Interviewer: What surface does this minibinder cover on its target, the GrdX protein from Fretibacterium?

Designer: It covers a helical face where hydrophobic side chains sit among charged ones, along with a neighboring loop region. The structures and all effects on binding are computed predictions, not measurements.

Interviewer: The target sequence is: MKNNTVLVSNNEELCQRVREGRFVKGSSLDVLLSVRNSVHLGSHLLTHPLCGNLRPYQQPFRSVLIREFPGELVDLDSLSMIENAVAVYKSCEGRLLFPEDLETHRRADYAFIDGELMRESLERYGLLSASAVLVPAPLHSLSKGGDSQ

The 65-residue starting binder is: SNYSFREYLEKLLSSPPEKQYEIVESMIGDFPVEEMLKELKKHKKVPPPILRYLEYVKEDEEENQ

How do they meet?

Designer: On binder helix 2, Y21 rests against target I113, E116 and L117, while E25 lies against target L54 and forms a salt bridge with R55. On helix 4, P49, R52, Y53, Y56 and D60 line the target helix from R106 to I113, and V57 touches target Q58. This is our working design until a mutant improves on it.

Interviewer: What happens with Y21->F + I28->F, both on binder helix 2?

Designer: Predicted binding is greatly reduced. Position 21 loses its hydroxyl, and I28, which only grazes target R55, becomes a bulky ring. The mutant cannot be placed reliably on the target, so the contacts don't reveal which substitution is responsible.

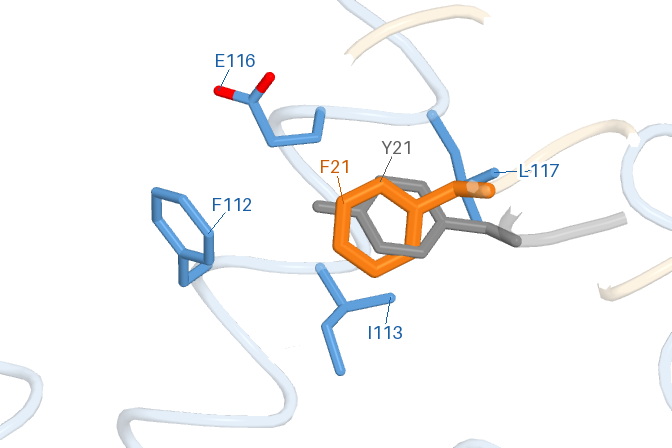
Y21->F with target F112, I113, E116 and L117, showing the old side chain in gray, the new one in orange and target residues in blue. In every panel, a dashed line is a polar contact in that particular model; the text follows the consensus of the predictions, so the two can differ.

Interviewer: And R52->N + Y53->N, on helix 4?

Designer: This mutant is expected to be a much weaker binder. In the working design, R52 forms a salt bridge with target D109 and a hydrogen bond with S141, while Y53 covers target Y110 and I113. No dependable pose emerges, but asparagine plausibly lacks the charge and reach for those jobs.

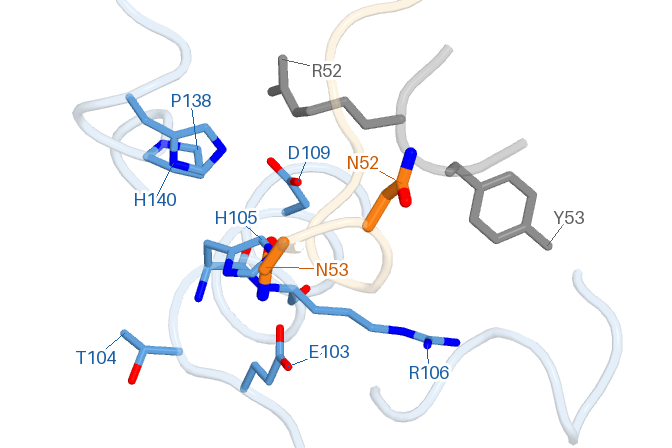
R52->N + Y53->N laid onto the earlier pose, with target H105, R106, D109 and P138.

Interviewer: How about Y21->W + D60->F?

Designer: It is predicted to bind worse. Tryptophan needs more room at position 21, and phenylalanine cannot keep D60's salt bridge to target R106. Either could matter, as the mutant's placement is uncertain.

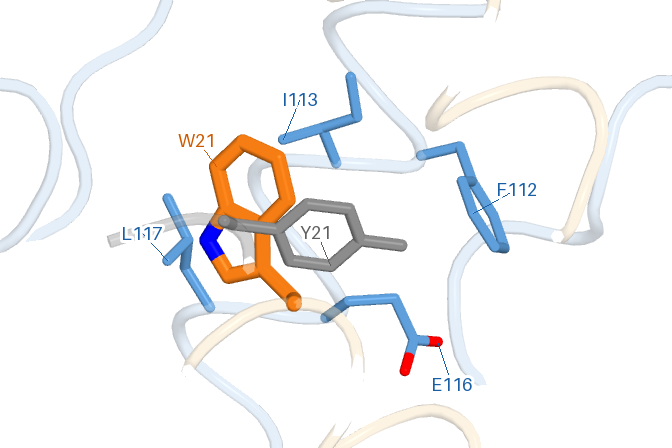
Y21->W beside target F112, I113, E116 and L117.

Interviewer: What does S26->G + E59->Y do?

Designer: Predicted binding is reduced. S26 has no consistent target partner, E59 only brushes target R106, and the mutant has no clear pose, so contacts explain little. Glycine's flexibility might destabilize helix 2.

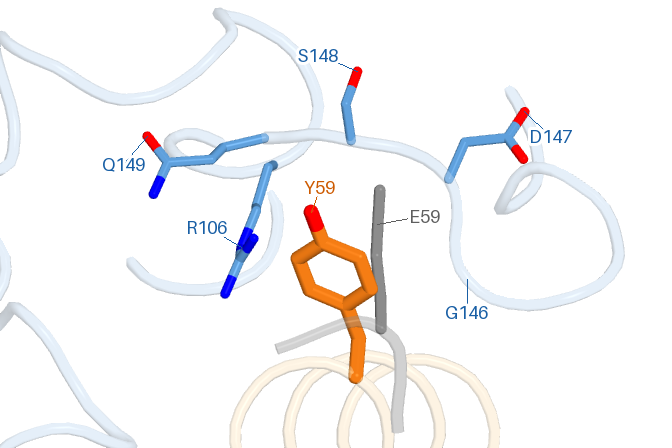
E59->Y with target R106 and the segment from G146 to Q149.

Interviewer: What about P49->V, on helix 4?

Designer: Predicted binding is greatly improved. Proline touches only target F112, whereas valine reaches D109, F112 and I113. Its branched hydrophobic side chain probably fits this patch more fully. Elsewhere, binder D60 gains a hydrogen bond to target Q58, and binder R52 lets go of target S141. This becomes the working design.

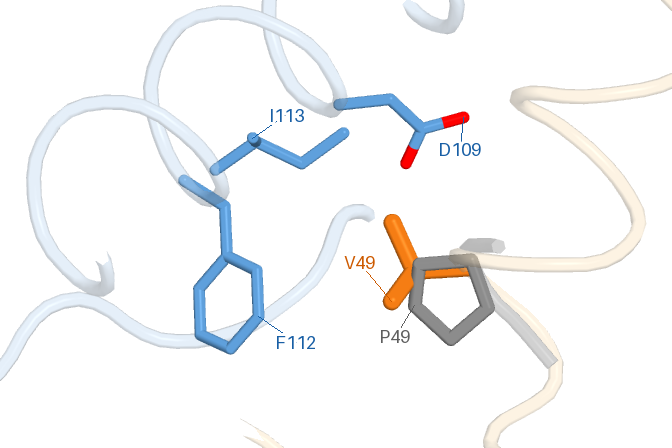
P49->V against target D109, F112 and I113.

Interviewer: From there, what comes of Y56->W + D60->Q?

Designer: That mutant is predicted to bind far worse. Y56 nestles among target R106, D109 and Y110 and hydrogen-bonds to D109. Tryptophan changes the ring's size and bonding geometry, while glutamine alters the partner of target Q58. Without a trustworthy pose, I can't separate the effects.

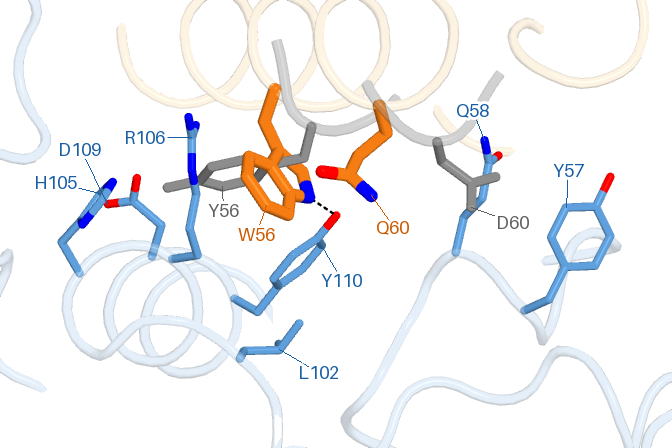
Y56->W + D60->Q with target Q58, R106, D109 and Y110.

Interviewer: And Y56->F alone?

Designer: It is expected to be a much weaker binder too, and its placement is unresolved. Only the hydroxyl is removed, which suggests that a ring in this polar spot needs its hydrogen bond to target D109.

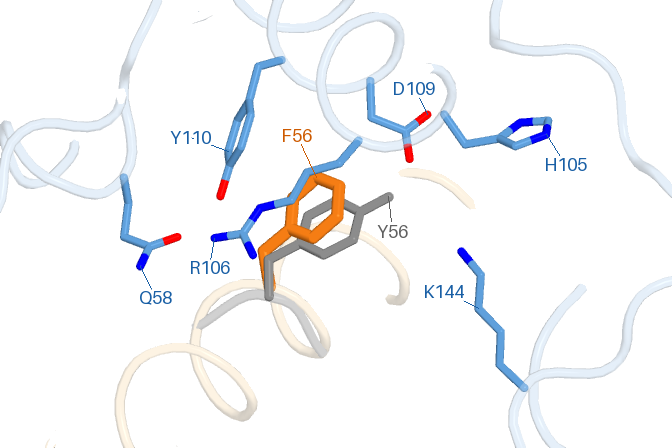
Y56->F laid onto the earlier pose, with target R106, D109 and Y110.

Interviewer: What about P48->R, also on helix 4?

Designer: Predicted binding is essentially unchanged. Neither proline nor arginine makes lasting contact with the target here, so the added charge seems to go unused. The working design keeps P48.

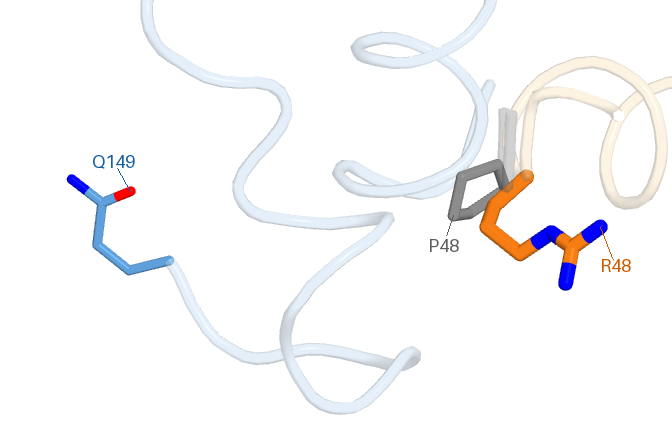
P48->R shown with target Q149.

Interviewer: How does V49->P + Y53->I fare?

Designer: Predicted binding is sharply reduced. The restored proline touches target F112 and I113 but not D109. Isoleucine at 53 keeps target Y110 and picks up D109, while giving up Q58 and I113. The binder shifts, losing its E25 salt bridge to target R55 and its D60 hydrogen bond to target Q58. Undoing the valine probably accounts for part of the loss.

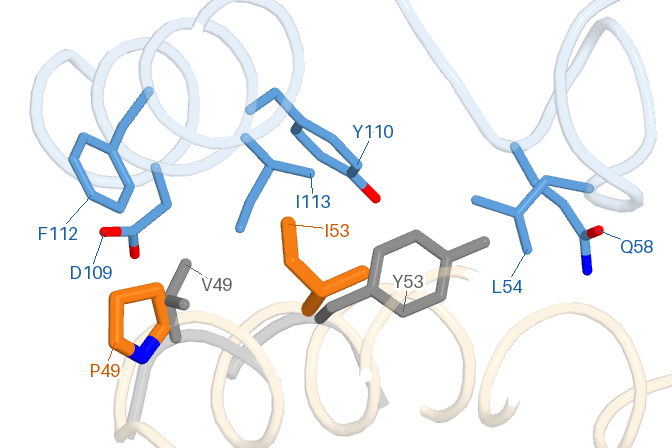
V49->P + Y53->I with target Q58, D109, Y110, F112 and I113.

Interviewer: And Y21->L + Y53->I?

Designer: This one is predicted to bind worse. Leucine retains target I113 and L117 but loses E116, and isoleucine trades target Q58 for D109. The binder moves, gaining hydrogen bonds to target N53 but losing salt bridges to R55 and R106 and the hydrogen bond to Q58. The smaller side chains may seat the helices less well than the tyrosines, which both stay.

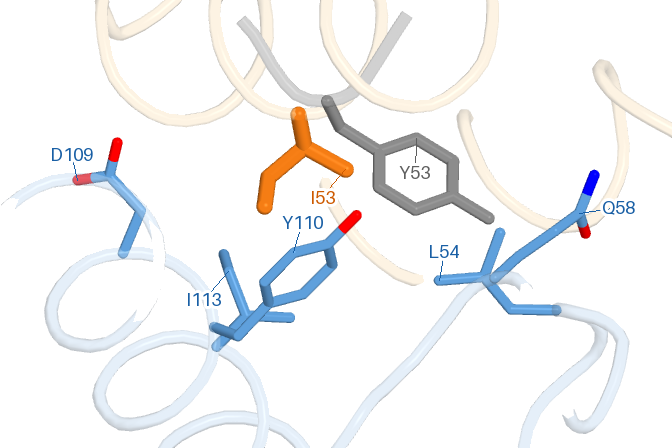
Y53->I with target L54, Q58, D109, Y110 and I113.

Interviewer: What happens with E25->V + S26->E, on helix 2?

Designer: The mutant is expected to be a stronger binder. Valine gives up the salt bridge to target R55 but spans target L54 and L117, and E26 gains a backbone hydrogen bond with target N53. As the pose adjusts, binder I28 meets target L54, Y21 trades target I113 for F112, and Y53 hydrogen-bonds to the backbone of target Q58, which loses its bond to binder D60. Covering the leucines may outweigh the lost charge pair, though neither substitution can take sole credit. Both enter the working design.

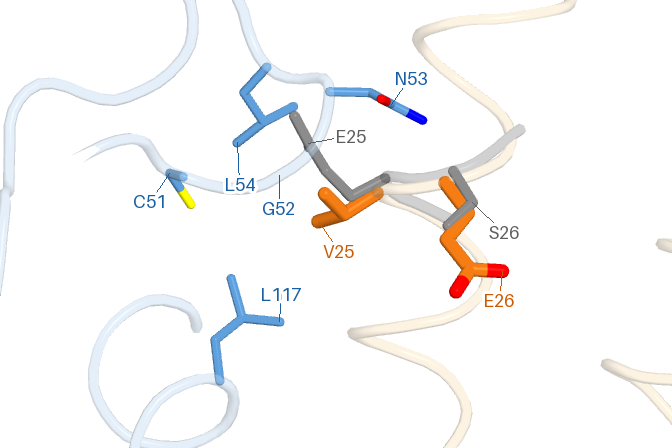
E25->V + S26->E with the old binder laid onto the new pose, beside target N53, L54 and L117.

Interviewer: What does Y56->A do in that design?

Designer: Predicted binding is reduced. Alanine still touches target R106 and Y110, with a backbone hydrogen bond to Y110, but loses D109 entirely. Binder D60 and N64 also part from target R95. The penalty is milder than for phenylalanine, perhaps because a methyl group is easier to accommodate than a ring with no hydrogen bond, although the working designs differ too.

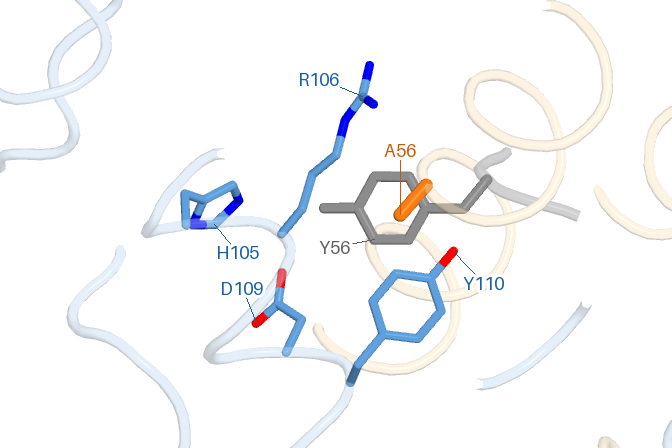
Y56->A with target H105, R106, D109 and Y110.

Interviewer: And E26->L?

Designer: It is predicted to bind about as well. The hydrogen bond to target N53 persists, as makes sense for one formed through the backbone. Glutamate's charge appears dispensable, but the working design retains it.

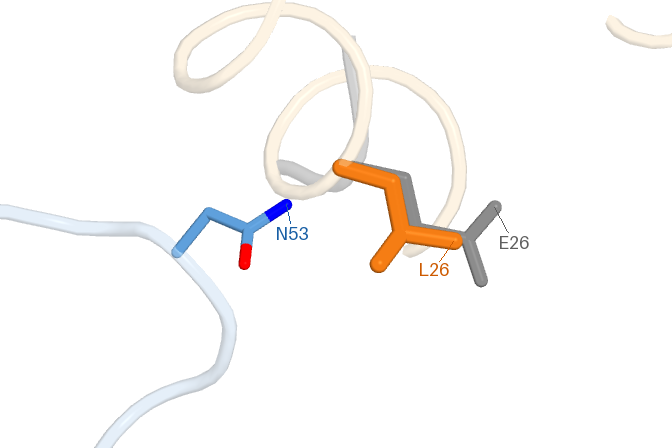
E26->L next to target N53.

Interviewer: How about V57->I, on helix 4?

Designer: That mutant is predicted to bind better. In the working design, valine only skims target Q58, whereas isoleucine settles against it. The extra carbon probably closes a small gap, and I57 is carried forward.

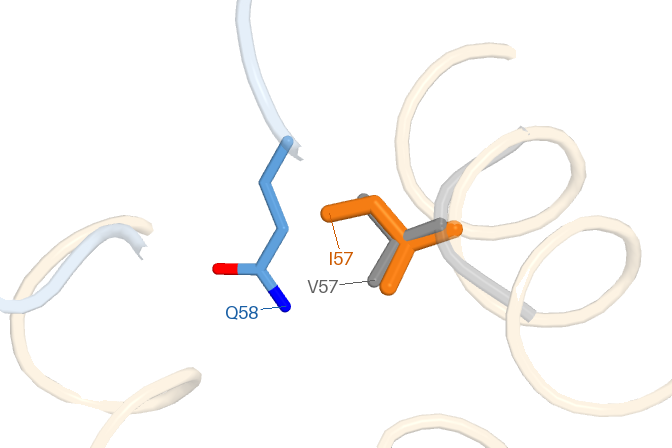
V57->I next to target Q58.

Interviewer: What of K11->M + D30->E, on helices 1 and 2?

Designer: Predicted binding stays about the same. Position 11 has no regular target contact with either side chain, and the longer acid at 30 merely grazes target N53. Neither substitution is kept.

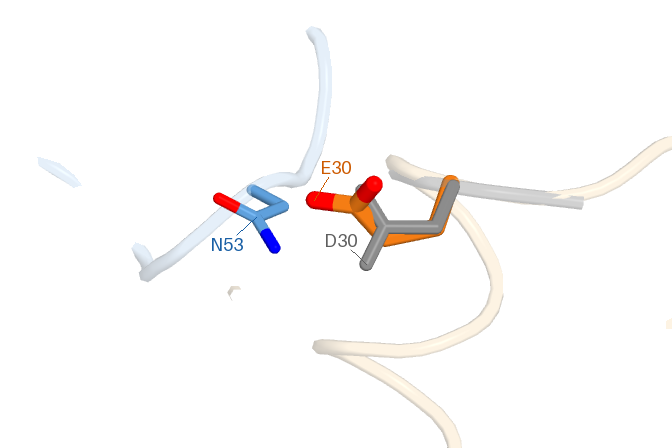
D30->E shown with target N53.

Interviewer: And I28->W + V49->L?

Designer: It is expected to be a far weaker binder. Tryptophan keeps target L54 and adds a hydrogen bond to Q58, leucine touches the same target residues as valine, and binder K19 gains a salt bridge to target E120. However, binder Y21 loses target L117, and Y53 loses its bond to the backbone of target Q58. Extra bulk at either position may unsettle those tyrosines.

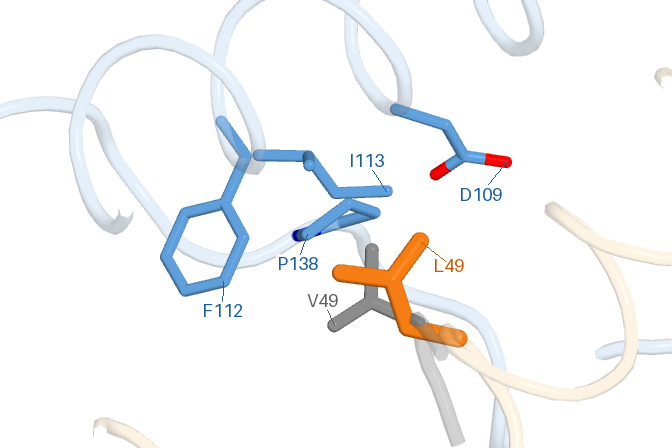
V49->L with target D109, F112, I113 and P138.

Interviewer: Which design comes out best overall?

Designer: The one carrying E25->V + S26->E + P49->V + V57->I. It is predicted to bind far better than the start, with a confidently modelled interface.

Its sequence is: SNYSFREYLEKLLSSPPEKQYEIVVEMIGDFPVEEMLKELKKHKKVPPVILRYLEYIKEDEEENQ

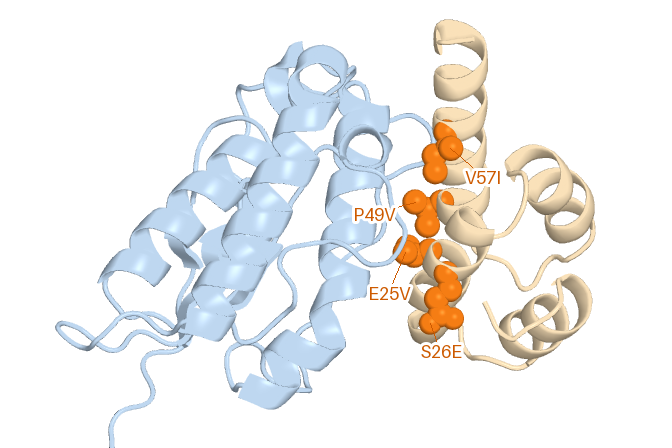
The final complex, with the target in pale blue, the binder in pale orange and the side chains that differ from the start as orange spheres.

Interviewer: So what does this target want from a binder?

Designer: The predictions favor compact hydrophobic side chains around a set of tyrosines. Binder V49 fits against target D109, F112 and I113, V25 spans target L54 and L117, I28 adds to the cover on target L54, and I57 reaches target Q58. Binder Y21 lies across target F112, I113, E116 and L117, while Y53 covers target Y110 and I113 and bonds to the backbone of Q58. Binder Y56, bonded to target D109, has the clearest case for tyrosine, since the other two change only in paired substitutions.

Around that core, the model pairs binder R52 with target D109, E59 with target R106 and D60 with target R95, though their individual value is untested. Binder positions 11, 26, 30 and 48 tolerate some change. The predictions argue against proline at 49 and against replacing Y56. Less directly, they also disfavor replacing the other interface tyrosines, putting glycine at 26, or adding bulk at 28 and 49 together.